How does a binder grip a surface where greasy side chains sit among charged ones? The site considered here, on a YgiT-type zinc finger protein from Planctomycetota, mixes leucine, isoleucine and aromatic rings with acidic and other polar groups. A partner has to cover the oily parts without leaving buried charges unpaired.

Target sequence: MAEEITQQNTECCTGGHSEHLCYLISQGFHLSDEQEFIILIEDAEYRCDHCGRHAKSDANLCVPMRL

Starting binder, a nanobody: QVQLVESGGGLVQAGGSLRLSCAVSGRTSDIRQVGWFRQAPGKEREFVATIFVRSDHPLYADSVKGRFTISRDTAKNMVFLQMNSLKIEDTALYYCAVRDVSGRGPLLRAEDFAYWGQGTQVTVSS

The two are predicted to dock like this:
């Protein structure tokens, strides 16, 4: 269920991880800089094992797992 | 195509402050992000702070959060790094860099920044 994945956590990254998607989303980056955010998530190759978010690079995830 | 000139470095005592400036000129329409990186002797270049030009959204390395502030004067094409509560470990050559539309990596990696200044030295003494 997609709802289970999106509900895993809003606190996956607790400060100190400025490049992680969960932090960026918490700061509104995905709204203020949508085009830059899309670059991070398009053609995803990794998924965060903690929050379920997808990213092209493991650099943007707290607990990256290869897709 | 984009030229960057840093200034404002110098010698400062621990606990002190410095403000670095970066003058950005040339073809500025494709600029997405301006960042500061630093390199200490014998270490790899590391990310310090960045600002996104669309929103002025700032991001900081963990080691400088709460002490450094990045800002921009769009009318003058200037980017600033205000450095407060400086520590000896902040000693490094500080570079201003620009990511344009061709950089599509994870945002904070030096290899995604296409244009670089020559750097300005910051030395923090005890």
């Amino acid at each position: 269920m997609a709802e289970e994945i999106t509900q895993q956590n809003t606190e996956c990254c607790t400060g100190g991880h400025s490049e992680h998607l969960c932090y960026l989303i918490s700061q509104g980056f995905h709204l203020s800089d949508e085009q830059e955010f899309i670059i991070l998530i398009e053609d995803a190759e990794y998924r965060c094992d903690h929050c379920g978010r997808h990213a092209k690079s493991d650099a943007n995830l707290c607990v990256p797992m290869r897709l | 195509q984009v030229q960057l000139v840093e200034s404002g470095g110098g010698l400062v005592q621990a606990g002190g402050s410095l403000r670095l400036s970066c003058a950005v000129s040339g073809r500025t329409s494709d600029i997405r992000q301006v960042g500061w990186f630093r390199q200490a002797p014998g270490k790899e270049r590391e990310f310090v702070a960045t600002i996104f030009v669309r929103s002025d959204h700032p991001l900081y390395a963990d080691s400088v959060k709460g002490r450094f502030t990045i800002s921009r004067d769009t009318a003058k094409n200037m980017v600033f790094l205000q450095m407060n509560s400086l520590k000896i470990e902040d000693t490094a050559l500080y570079y201003c860099a620009v990511r344009d539309v061709s950089g599509r990596g994870p945002l904070l990696r030096a290899e995604d920044f296409a244009y670089w200044g020559q750097g300005t030295q910051v030395t923090v003494s005890s």

Residues are numbered sequentially along each chain, not by an antibody scheme. All structures and outcomes here come from a predictive model, and real binding may differ. Each candidate makes one or more swaps in the incumbent, the best binder so far, and is compared with it.

## Candidate 1: positions 52, 105 and 109

What happens with leucine in place of Phe52 in CDR2, plus threonine in place of Gly105 and lysine in place of Arg109 in CDR3?

Prediction: the swaps are very harmful. Phe52 lies against the target's Phe29 and Glu36, while the other two residues only graze the target. Losing the ring may matter, but the candidate has no reliable pose in which to check.

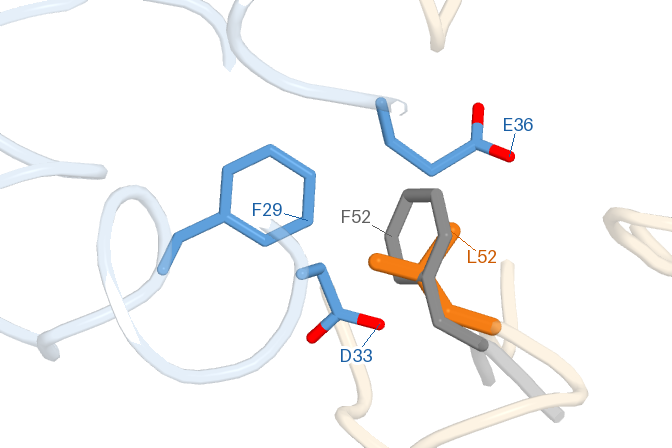
Leucine in place of Phe52 near target Phe29, Asp33 and Glu36, with the old side chain gray, the new one orange and target residues blue. Here and below, any dashes link polar atoms that lie close in one sampled model; the text follows the consensus of the predictions, so the two can differ.

## Candidate 2: positions 55, 99 and 107

How does the binder fare with lysine in place of Ser55, leucine in place of Arg99 and glutamine in place of Leu107?

Prediction: the complex is strongly destabilized. In the incumbent, Ser55 hydrogen-bonds to target Asp33, Arg99 pairs with target Glu36, and Leu107 covers target Phe29 and Leu40. All three change chemical character at once, and the model cannot place the binder with confidence.

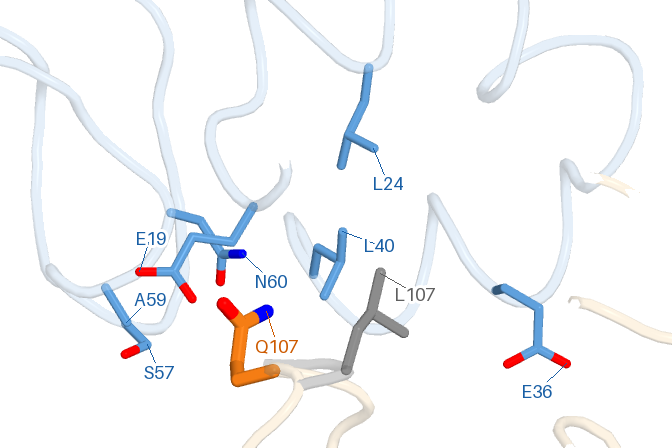
Glutamine in place of Leu107, laid onto the earlier design's pose, near target Leu24, Glu36 and Leu40.

## Candidate 3: positions 107 and 109

What about alanine in place of Leu107 and phenylalanine in place of Arg109?

Prediction: the modelled interface deteriorates sharply, leaving the pose uncertain. Alanine is probably too short to cover target Phe29 and Leu40 as leucine does, although the ring at binder position 109 could also be responsible.

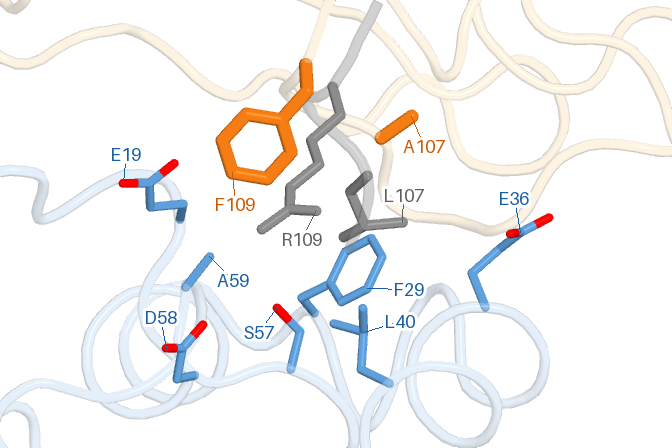
Alanine in place of Leu107 and phenylalanine in place of Arg109, near target Glu19, Phe29, Leu40 and Ala59.

## Candidate 4: positions 52, 54 and 104

What follows from tyrosine in place of Phe52, glycine in place of Arg54 and leucine in place of Arg104?

Prediction: the combination is highly unfavorable. No dependable pose emerges. Tyrosine keeps the ring, but glycine cannot reproduce Arg54's hydrogen bond to target Gln35, nor leucine the salt bridge from Arg104 to target Glu42.

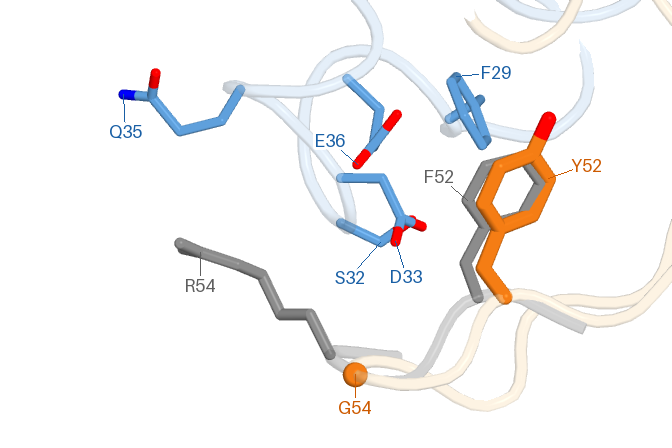
Tyrosine in place of Phe52 and glycine in place of Arg54, near target Phe29, Gln35 and Glu36.

## Candidate 5: position 57

What does arginine in place of His57, in CDR2, do on its own?

Prediction: it is helpful, and this candidate becomes the incumbent. Histidine rests against target Gln27 and Phe29. Arginine keeps the Phe29 contact and adds hydrogen bonds to the target's Gln27 backbone and Ser32, plus a salt bridge to its Asp33. A long stem with a charged tip seems well suited to an aromatic ring bordered by polar groups.

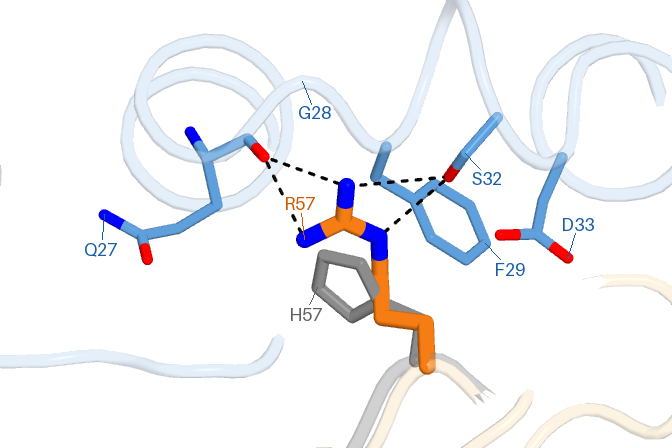
Arginine in place of His57, near target Gln27, Phe29, Ser32 and Asp33.

## Candidate 6: position 55

And arginine in place of Ser55, two residues away?

Prediction: the swap is harmful. Arginine still touches target Ser32 but loses serine's hydrogen bond to target Asp33, and binder Phe52 also loses contact with that aspartate. A nearby acid does not guarantee a salt bridge, and the short hydroxyl side chain apparently fits better.

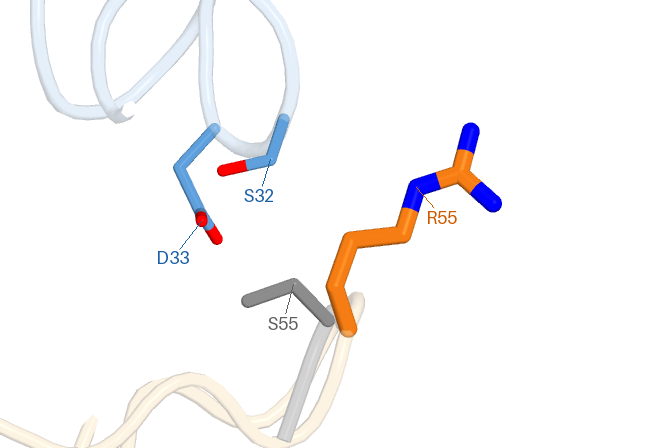
Arginine in place of Ser55, beside target Ser32 and Asp33.

## Candidate 7: positions 54 and 108

What changes with lysine in place of Arg54 and phenylalanine in place of Leu108?

Prediction: the modelled interface improves, and both swaps carry forward. Lys54 gives up the hydrogen bond to target Gln35. In CDR3, Phe108 keeps leucine's contact with target Glu19 and trades target Ser18 for Leu24, while binder Leu59 takes over from Leu107 against target Phe29. Better hydrophobic packing is a plausible cause, though neither swap is tested alone.

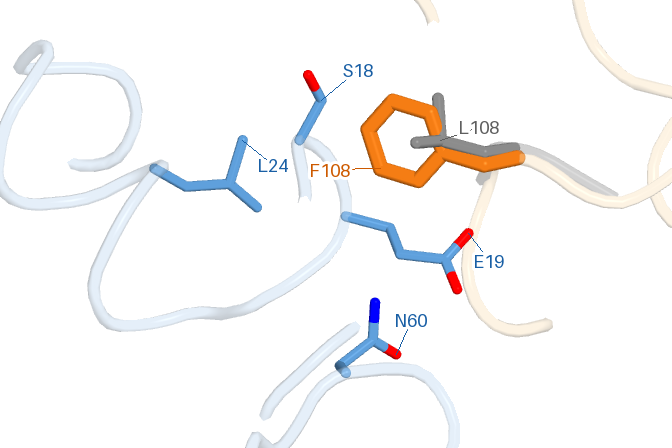
Phenylalanine in place of Leu108, near target Ser18, Glu19 and Leu24.

## Candidate 8: positions 99 and 106

How do asparagine in place of Arg99 and leucine in place of Pro106 affect CDR3?

Prediction: they greatly destabilize the complex. Asparagine loses the salt bridge to target Glu36. Leucine touches target Ser57 and Ala59 but lacks the backbone hydrogen bond Pro106 now makes to target Asn60. Binder Arg104 also lets go of target Ile39 and Glu42, suggesting a wider disturbance of the loop.

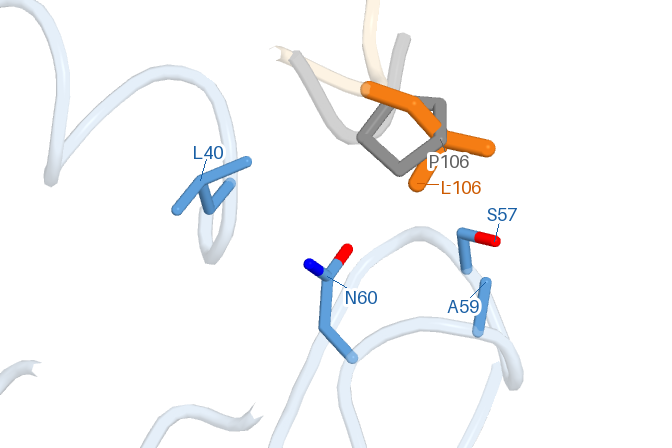
Leucine in place of Pro106, near target Ser57, Ala59 and Asn60.

## Candidate 9: positions 55, 104 and 106

What comes of arginine in place of Ser55, isoleucine in place of Arg104 and glutamate in place of Pro106?

Prediction: the result is very unfavorable, with no trustworthy pose. The swap at 55 has already fared poorly alone. Isoleucine removes a positive charge that sits near target Lys56, but that same charge supplies the salt bridge to target Glu42.

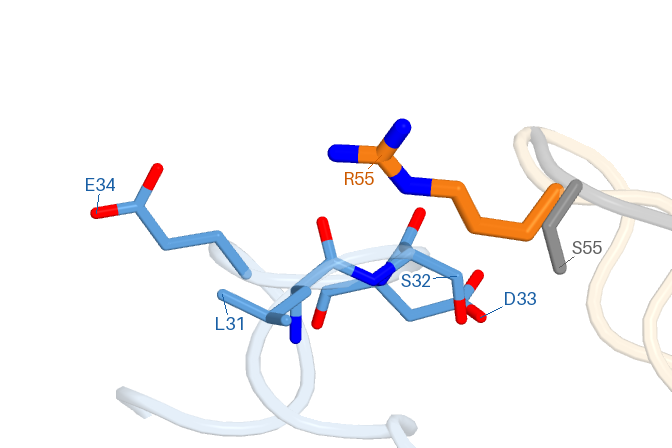
Arginine in place of Ser55, laid onto the earlier design's pose, near target Ser32, Asp33 and Glu34.

## Candidate 10: positions 55 and 109

What is the effect of asparagine in place of Ser55 and lysine in place of Arg109?

Prediction: these conservative swaps are harmful. Asparagine keeps the hydrogen bond to target Asp33, although binder Phe52 again loses its contact there. Arg109 pairs with target Glu19 in this incumbent, and the shorter lysine does not. Either loss could contribute.

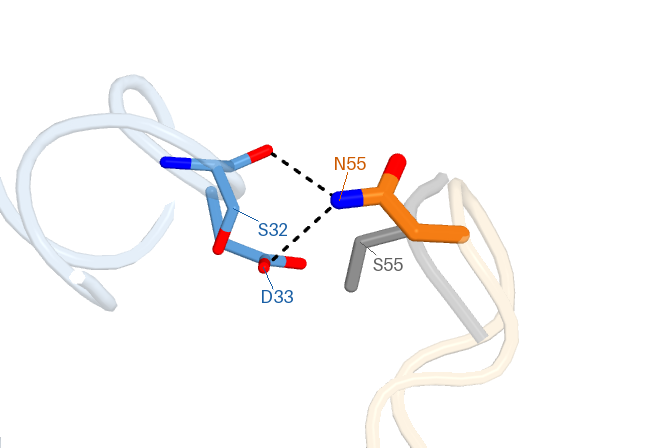
Asparagine in place of Ser55, beside target Ser32 and Asp33.

## Candidate 11: position 99

Where does histidine in place of Arg99 leave the binder?

Prediction: the complex is markedly destabilized. Histidine, shorter and mostly uncharged, loses the salt bridge to target Glu36 and finds no lasting partner. The backbone hydrogen bonds from binder Arg104 and Pro106 to target Lys56 and Asn60 also vanish. This single swap suggests that Arg99 anchors much of CDR3.

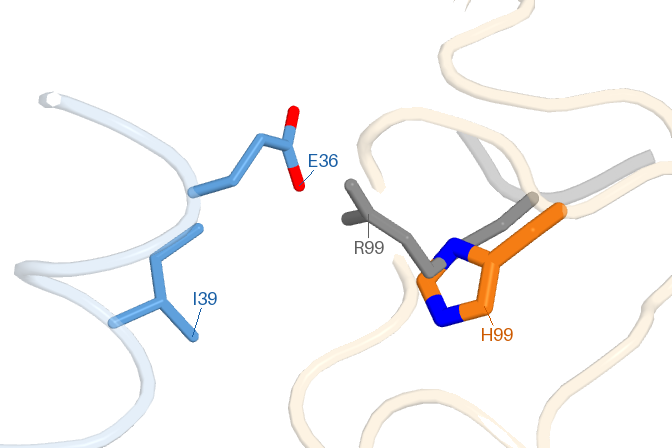
Histidine in place of Arg99, near target Glu36 and Ile39.

## Candidate 12: positions 52 and 104

What happens with tyrosine in place of Phe52 and asparagine in place of Arg104?

Prediction: the modelled interface deteriorates severely. Tyrosine preserves the ring's contacts with target Phe29, Asp33 and Glu36. Asparagine only brushes target Ile39 and Lys56, and the salt bridge to target Glu42 is gone. Position 104 is therefore the likelier culprit, though the added hydroxyl is not cleared.

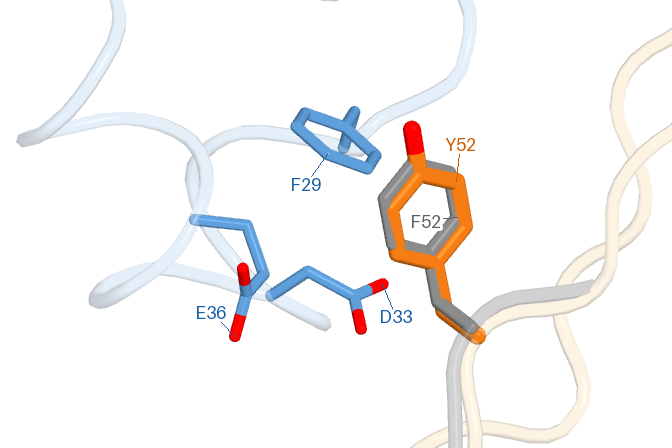
Tyrosine in place of Phe52, near target Phe29, Asp33 and Glu36.

## Candidate 13: positions 57 and 59

How does CDR2 respond to asparagine in place of Arg57 and proline in place of Leu59?

Prediction: the pair is highly harmful. Asparagine retains target Gln27 but none of arginine's other partners. Proline abandons target Leu24 and Phe29, and may also distort the binder's backbone. Polar and hydrophobic contacts disappear together.

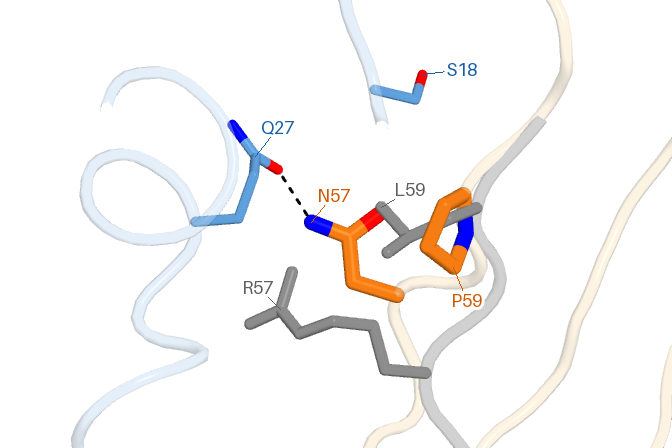
Asparagine in place of Arg57 and proline in place of Leu59, with the old binder laid onto the new pose, near target Ser18 and Gln27.

## Candidate 14: position 108

What does lysine in place of Phe108 bring?

Prediction: the swap is unfavorable. Lysine forms a salt bridge with target Glu19, but binder Arg109 loses its own, so the ion pair merely changes hands. The ring's contact with target Leu24 also goes, suggesting that hydrophobic cover is worth more here than charge.

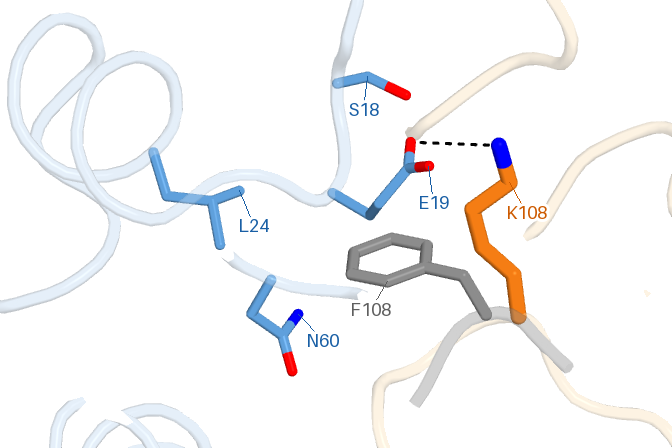
Lysine in place of Phe108, near target Glu19 and Leu24.

## Candidate 15: positions 57, 110 and 113

What about phenylalanine in place of Arg57, proline in place of Ala110 and tyrosine in place of Phe113?

Prediction: the complex is destabilized. Phe57 lies against target Gln27 and Phe29, much as histidine did, without arginine's hydrogen bonds or salt bridge. The two CDR3 positions make no persistent target contact before or after, so any effect of theirs is probably indirect.

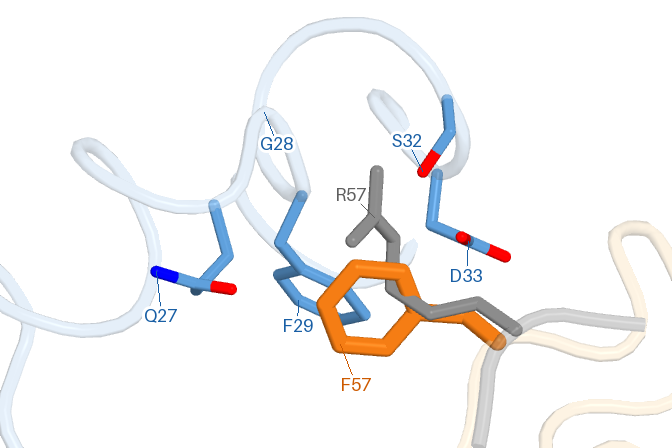
Phenylalanine in place of Arg57, near target Gln27, Phe29, Ser32 and Asp33.

## Candidate 16: positions 55, 105 and 106

What results from arginine in place of Ser55, serine in place of Gly105 and glutamate in place of Pro106?

Prediction: the modelled interface deteriorates. Ser105 hardly engages the target, and Glu106 gains a hydrogen bond to target Ser57 while losing the one to Asn60. Binder positions 52, 55 and 57 all lose their interactions with target Asp33, which echoes the trouble with Arg55 alone.

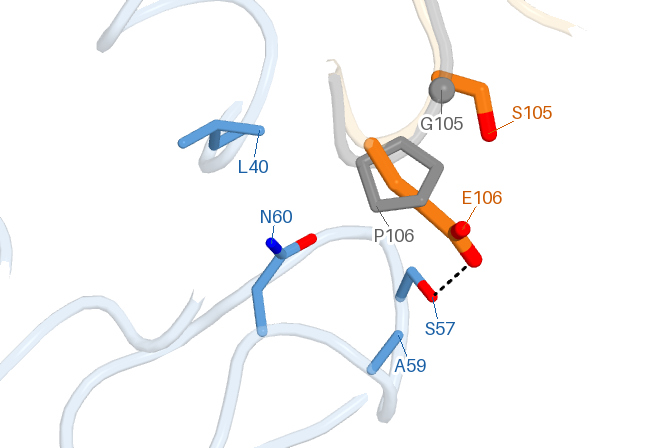
Glutamate in place of Pro106 and serine in place of Gly105, near target Leu40, Ser57, Ala59 and Asn60.

## Candidate 17: positions 59, 105 and 106

What follows from tryptophan in place of Leu59, methionine in place of Gly105 and aspartate in place of Pro106?

Prediction: the complex is stabilized, and all three swaps are kept. Tryptophan extends leucine's contacts with target Leu24 and Phe29 to Tyr23 and Gln27, and hydrogen-bonds to the target's Ser18 backbone. Methionine settles against target Lys56 and Ser57, while aspartate preserves proline's contacts with target Ala59 and Asn60. The added packing plausibly outweighs a few contacts lost at target Ser32 and Glu36, but no one swap can claim the gain.

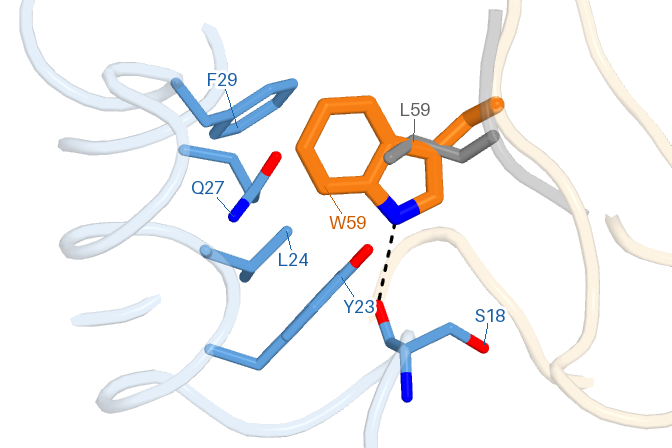
Tryptophan in place of Leu59, near target Ser18, Tyr23, Leu24, Gln27 and Phe29.

## What the target asks of a binder

Candidate 17 is the best design overall, with a confidently modelled interface that is predicted to be far better than the starting one. It carries Lys54, Arg57, Trp59, Met105, Asp106 and Phe108.

Its sequence: QVQLVESGGGLVQAGGSLRLSCAVSGRTSDIRQVGWFRQAPGKEREFVATIFVKSDRPWYADSVKGRFTISRDTAKNMVFLQMNSLKIEDTALYYCAVRDVSGRMDLFRAEDFAYWGQGTQVTVSS

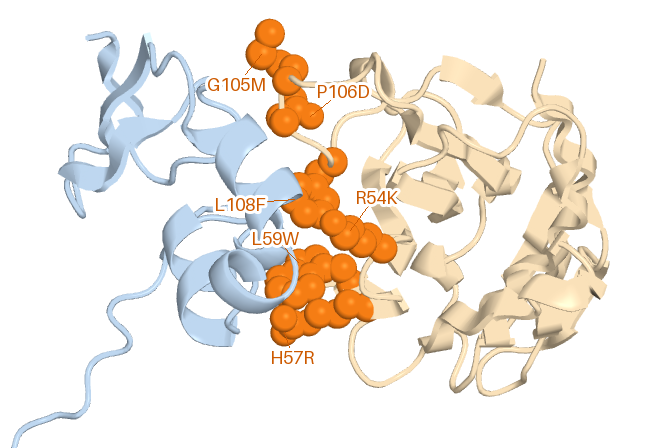
The whole final complex, with the target pale blue, the binder pale orange and side chains that differ from the start as orange spheres.

The predictions favor large hydrophobic side chains over the target's Tyr23, Leu24, Phe29, Ile39 and Leu40, supplied by binder Phe52, Trp59, Leu107 and Phe108. Around them, they favor long arginines: Arg99 for target Glu36, Arg104 for target Glu42, and Arg57 for hydrogen bonds to target Gln27 and Ser32. Small, polar Ser55 suits target Asp33. Met105 and Asp106 are accommodated along the target loop from Lys56 to Asn60, although their individual value is unknown.

The predictions argue most directly against histidine at binder position 99, arginine at 55 and lysine at 108. Replacing Arg104 or Leu107 also looks risky, though both are only tested alongside other swaps. On this surface, adding a positive charge near an acid is computed to be unfavorable when it costs an existing hydrogen bond or hydrophobic contact and brings no net gain in pairing.